# Mutating a nanobody against glycine cleavage system H protein

The target is glycine cleavage system H protein from Clostridium botulinum.

Target sequence: MKVLNNLLYTGDHEWVRVEDNKAYIGISDCAQRMLSDIVFVELPEVDDEIAKGETFATIESVKAASDSYMPVSGTIVEINEELEDNPAALNEDPYGSWIAAIEMSDKSELEELIKPEVYEKICEELDKEA

Starting nanobody, numbered sequentially: DVQLVESGGGLVQPGGSLRLSCAASGRTSNIKLQGWFRQAPGKEREFIGAISLKSGDPYYALSEKGRFTISRDNSKNTLYLQMNSLRPEDTAVYYCAAYGLRGSPFSISLYWGQGTLVTVSS

All structures and binding outcomes here are computational estimates, and none has been measured.

## K32L+L110V

Binder Lys32 forms a salt bridge with target Glu129, and Leu110 grazes target Glu112. What does K32L+L110V do to affinity?

Prediction: Raises it greatly, making this the running best. Leu32 lies against target Glu125, Leu126 and Glu129, while Val110 grazes target Ile114. Covering this helix may be worth more than an exposed salt bridge, though neither mutation is tested alone.

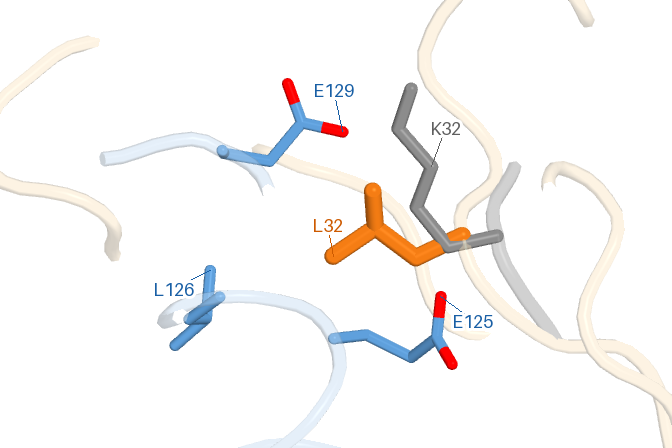
K32L beside target Glu125, Leu126 and Glu129, with the old side chain gray, the new orange and the target blue. Only one of the repeated predictions is pictured each time, with dashes for its possible hydrogen bonds; the discussion ignores those that don't recur across predictions.

## S52N+S107K

Binder Ser52 and Ser107 hydrogen-bond to target Glu125 and Asp12, respectively. Any binding benefit from S52N+S107K?

Prediction: No benefit, no harm, so neither is kept. Asn52 preserves its bond, and Lys107 forms a salt bridge with Asp12, perhaps worth little more than the bond it replaces.

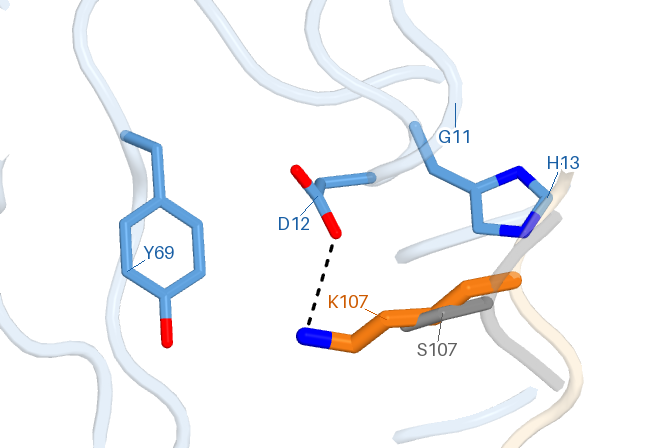
S107K near target Asp12 and Tyr69.

## K54R+F106L+S107R

Binder Lys54 pairs with target Glu129, and Ser107 bonds to target Asp12. Binder Phe106 touches target Met34 and Leu126, its backbone bonding to His13. Could K54R+F106L+S107R give a tighter hold?

Prediction: No, the hold stays similar, and the running best stands. Arg54 adds a salt bridge to target Glu125, and Arg107 one to Asp12. Leu106 loses Met34, possibly offsetting those gains.

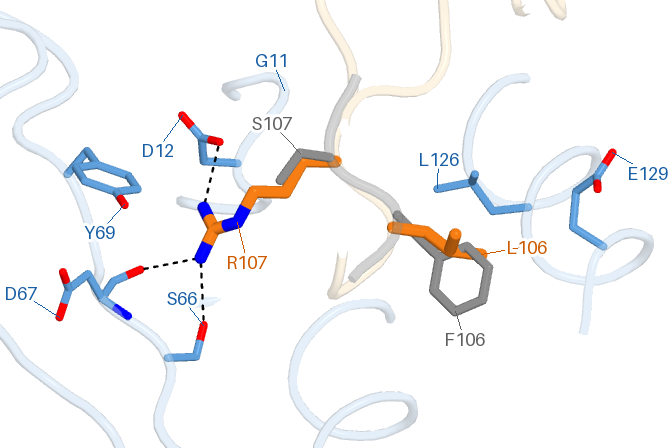
S107R and F106L with target Asp12, Tyr69 and Leu126.

## L32K+F106N

Binder Leu32 covers target Glu125, Leu126 and Glu129, and Phe106 meets target Met34 and Leu126. Is L32K+F106N better, worse or the same for binding?

Prediction: Far worse than the running best. Lys32 trades its packing for a salt bridge with Glu129, and Asn106 loses Met34. Removing two hydrophobic side chains around Leu126 is the likely cost.

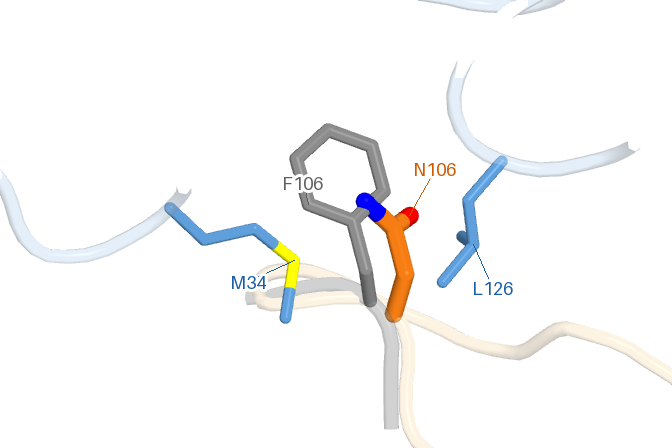
F106N beside target Met34 and Leu126.

## I108V

Binder Ile108 touches target Gly11, Ile122 and Leu126 and shares a backbone hydrogen bond with Gly11. What does I108V do to affinity?

Prediction: Nothing meaningful, and the running best is unchanged. Val108 retains the bond and both hydrophobic partners, so the extra methyl group seems dispensable.

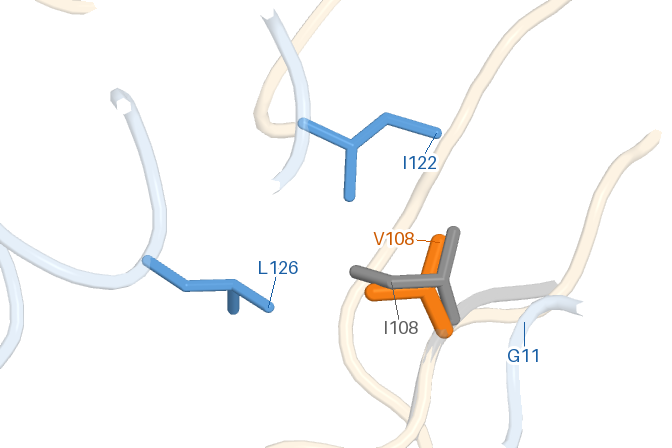
I108V among target Gly11, Ile122 and Leu126.

## L33V

Binder Leu33 rests on target Lys121, Ile122 and Glu125. Any binding benefit from L33V?

Prediction: Neither benefit nor harm, so leucine stays. Val33 loses Glu125 but still reaches Lys121 and Ile122, which apparently suffices.

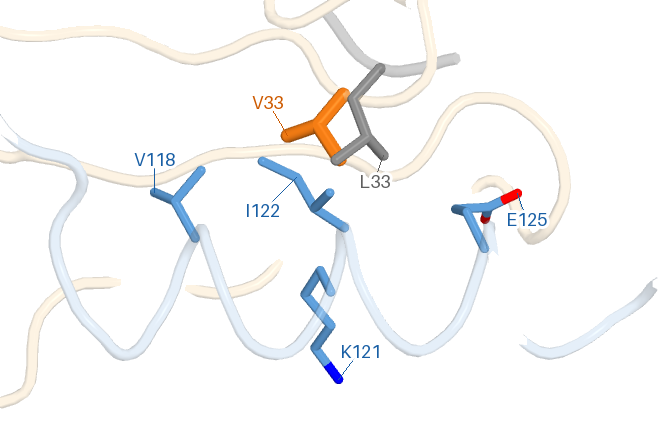
L33V against target Lys121, Ile122 and Glu125.

## L32H+L101Y+F106T

Binder Leu32 and Phe106 contact target Leu126, which binder Leu101 only brushes. Could L32H+L101Y+F106T tighten the hold?

Prediction: No, a much looser hold. His32 swaps its packing for a hydrogen bond to target Glu125, and Thr106 loses target Met34. Tyr101 settles on Leu126, but probably cannot make up for two polar replacements.

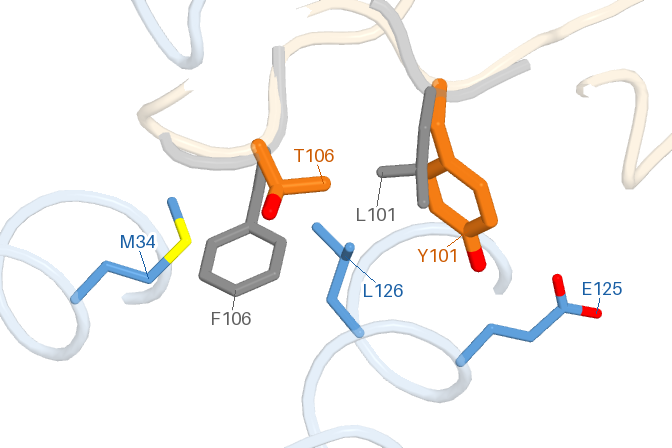
F106T and L101Y near target Met34 and Leu126.

## Q34L+S107R+I108V

Binder Gln34 has no lasting target contact, Ser107 bonds to target Asp12, and Ile108 touches target Gly11, Ile122 and Leu126. Does Q34L+S107R+I108V bind better, worse or the same?

Prediction: Better, and it becomes the running best. Arg107 pairs with Asp12, lies against target Tyr69 and hydrogen-bonds to target Ser66 and the Asp67 backbone. Val108 keeps its backbone bond, and Leu34 makes no steady contact. Earlier variants with S107R or I108V are neutral, so the gain may need Leu34 or the combination.

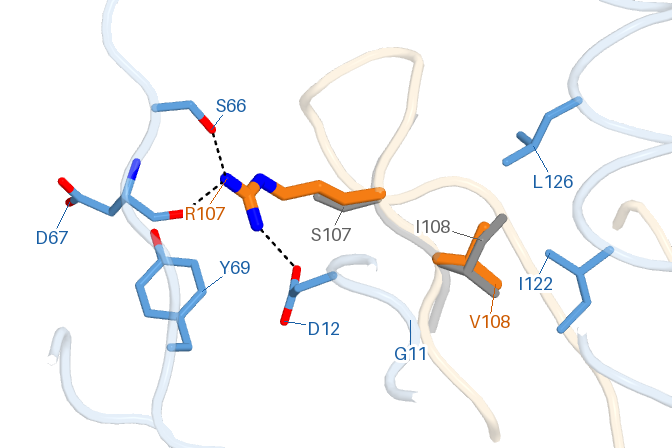
S107R and I108V with target Asp12, Tyr69 and Ile122.

## F106L

Binder Phe106 now touches target Met34, its backbone still bonding to His13. What does F106L do to affinity?

Prediction: Lowers it slightly. Leu106 keeps both contacts and adds target Leu126, so the contacts do not explain the dip.

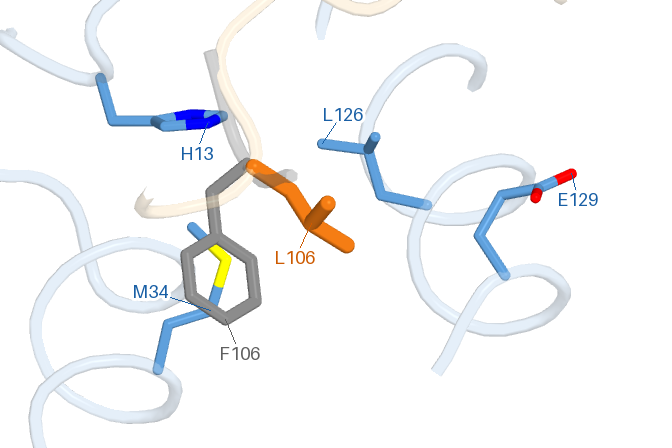
F106L among target His13, Met34 and Leu126.

## S52N+S55T+S104G

Binder Ser52 bonds to target Glu125, Ser55 grazes target Lys128, and Ser104 has no steady partner. Any binding benefit from S52N+S55T+S104G?

Prediction: None, it is a liability. Asn52 keeps the bond, but binder Leu32 and Leu33 lose contact with Glu125. Gly104 might also loosen the CDR3 loop, though no single mutation can be blamed.

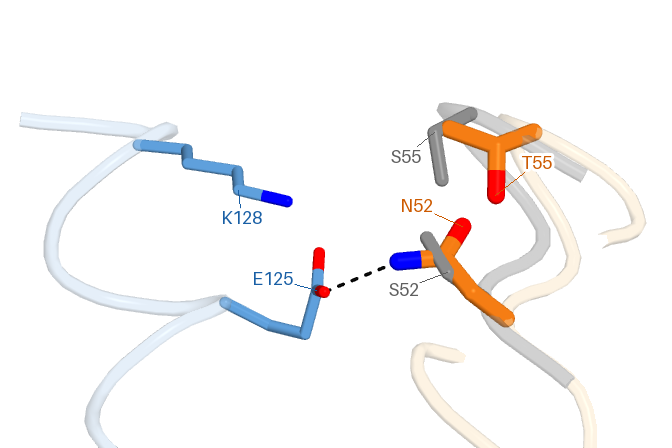
S52N and S55T beside target Glu125 and Lys128.

## Y99V

Binder Tyr99 sits against target Val118 and Ile122. Could Y99V give a tighter hold?

Prediction: Yes, slightly tighter, and it joins the running best. Val99 touches only Ile122, while binder Val108 and Val110 gain contact with target Gly11 and Ile114, respectively. A smaller residue may let its neighbors settle closer.

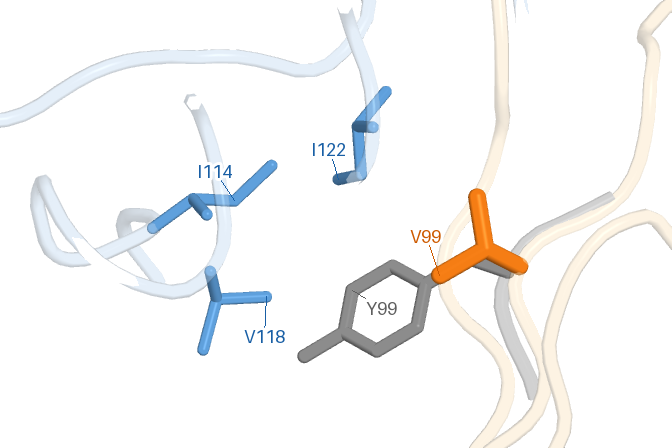
Y99V near target Ile114, Val118 and Ile122.

## S52Y+L101K

Binder Ser52 bonds to target Glu125, and Leu101 skims target Leu126 and Glu129. Is S52Y+L101K better, worse or the same for binding?

Prediction: Worse. Lys101 pairs with Glu129, and Tyr52 gives up the hydrogen bond to lie on target Lys121 and Glu125. Binder Leu33 loses those same two residues, suggesting that the ring crowds it out.

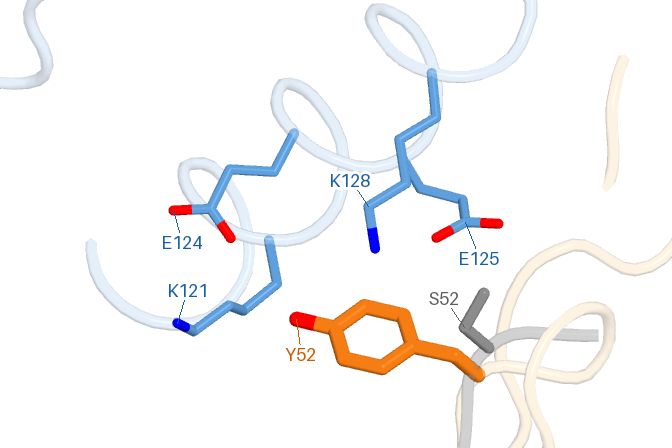
S52Y beside target Lys121 and Glu125.

## L32R+S52R+V108Q

Binder Leu32 and Val108 both touch target Leu126, and Ser52 bonds to target Glu125. What does L32R+S52R+V108Q do to affinity?

Prediction: Lowers it sharply. The binder cannot be placed reliably, so its new contacts are unknown. Putting charged or polar groups against a hydrophobic patch is a plausible cause.

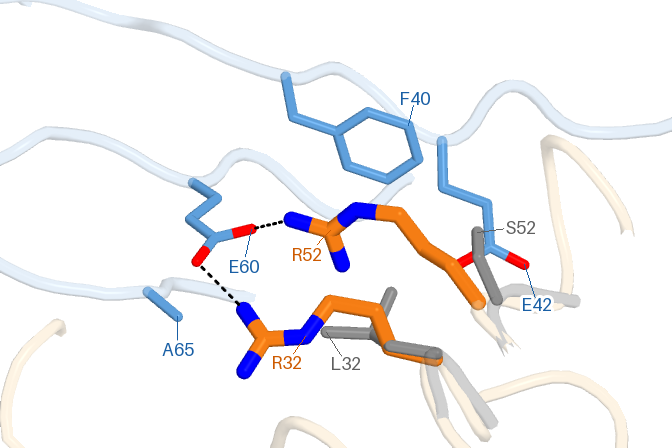
L32R and S52R near target Phe40, Glu42 and Glu60, with the old binder laid onto the new pose.

## R107E

Binder Arg107 engages target Asp12, Ser66, Asp67 and Tyr69. Any binding benefit from R107E?

Prediction: None, binding suffers. Glu107 loses that network and puts a negative charge beside Asp12, which probably repels it.

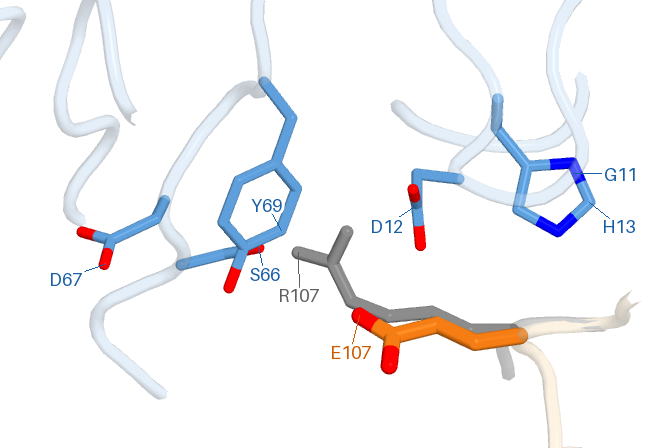
R107E facing target Asp12, Ser66, Asp67 and Tyr69.

## S52K+L101F+V108T

Binder Ser52 bonds to target Glu125, Leu101 brushes target Leu126, and Val108 meets target Gly11, Ile122 and Leu126. Could S52K+L101F+V108T tighten the hold?

Prediction: No, it is far looser. Lys52 pairs with Glu125 but sits near target Lys121 and Lys128. Thr108 adds a bond to Gly11 yet loses Ile122, and Phe101 makes little contact. Charge repulsion and lost hydrophobic packing may both contribute.

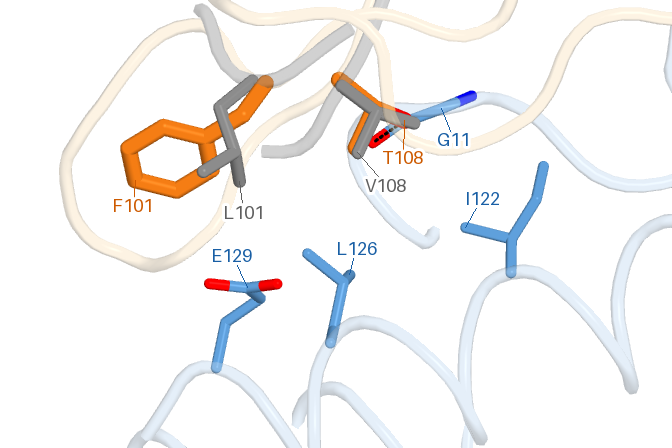
V108T and L101F with target Gly11, Ile122 and Leu126.

## R102N+F106I

Binder Arg102 forms a salt bridge with target Asp12, and Phe106 touches target Met34. Does R102N+F106I bind better, worse or the same?

Prediction: About the same, so neither is kept. Asn102 loses the bridge, while Ile106 shifts to target Leu126 and keeps the backbone bond to His13. Another hydrophobic residue apparently serves here, and binder Arg107 may be partner enough for Asp12.

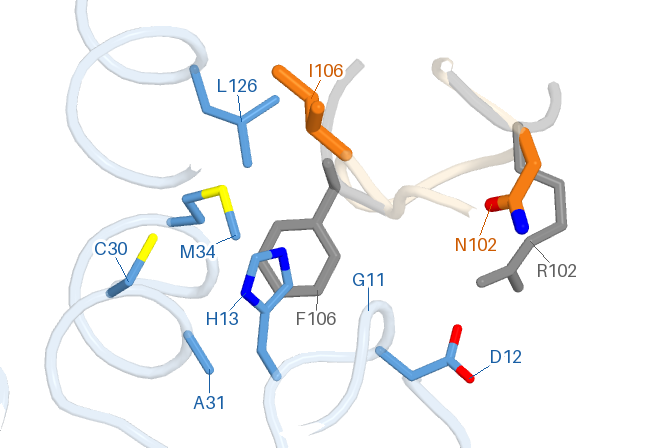
F106I and R102N near target Asp12, Met34 and Leu126.

## V99W

Binder Val99 touches target Ile122. What does V99W do to affinity?

Prediction: Lowers it. Trp99 adds target Val118, but binder Phe37 loses that residue, and binder Glu44 and Arg45 lose their bonds to target Lys115. The bulky ring probably pushes the framework away.

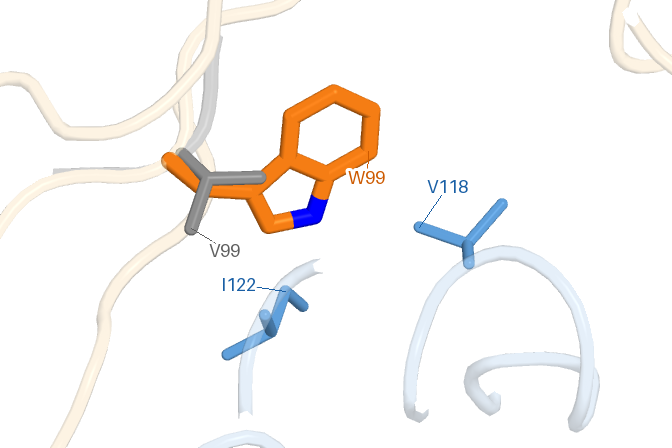
V99W against target Val118 and Ile122.

## S55D+R107N+V110F

Binder Ser55 grazes target Lys128, Arg107 holds its network around target Asp12, and Val110 touches target Ile114. Any binding benefit from S55D+R107N+V110F?

Prediction: No benefit and no harm, so the running best stands. Asn107 contacts only Asp12, Asp55 pairs with Lys128 but nears target Glu125, and Phe110 extends to target Val118 and Ile122. Gains and losses may cancel.

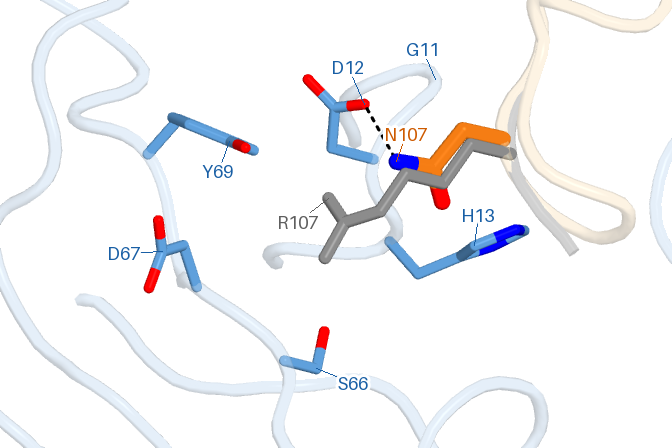
R107N near target Asp12, Ser66 and Tyr69.

## What does this target want from a binder?

The overall best carries K32L+Q34L+Y99V+S107R+I108V+L110V and is predicted to bind far better than the starting design, with a confidently modelled interface.

Final sequence: DVQLVESGGGLVQPGGSLRLSCAASGRTSNILLLGWFRQAPGKEREFIGAISLKSGDPYYALSEKGRFTISRDNSKNTLYLQMNSLRPEDTAVYYCAAVGLRGSPFRVSVYWGQGTLVTVSS

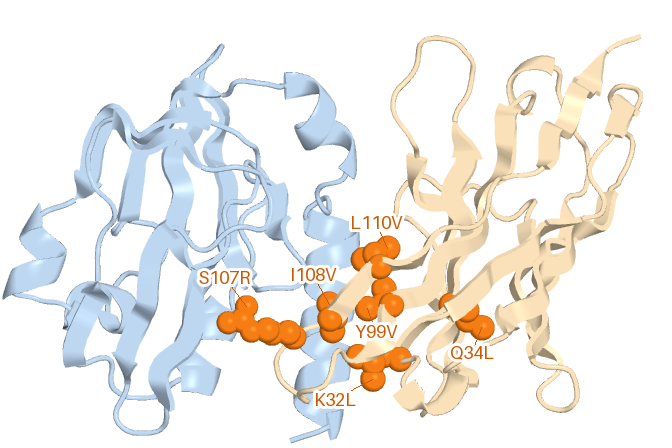
The final complex, with the target pale blue, the binder pale orange and the mutated side chains as orange spheres.

The predictions favor hydrophobic cover for target Ile122, Leu126 and Met34, supplied by binder positions 32, 33, 106 and 108. Leucine suits 32, leucine or valine 33, and valine or isoleucine 108. Phenylalanine has a slight edge over leucine at 106. The backbones of 106 and 108 also bond to target His13 and Gly11.

Around that core, they favor a compact valine at binder position 99, a small hydrogen-bonding residue at 52 facing target Glu125, and arginine at 107 facing target Asp12, though neutral polar residues appear tolerable there.

They disfavor tryptophan at 99 and glutamate at 107. Judging only from combined mutations, they also disfavor polar or charged residues at 32, 106 and 108, and large ones at 52. An added salt bridge is no guarantee of better predicted binding, especially when hydrophobic packing is lost.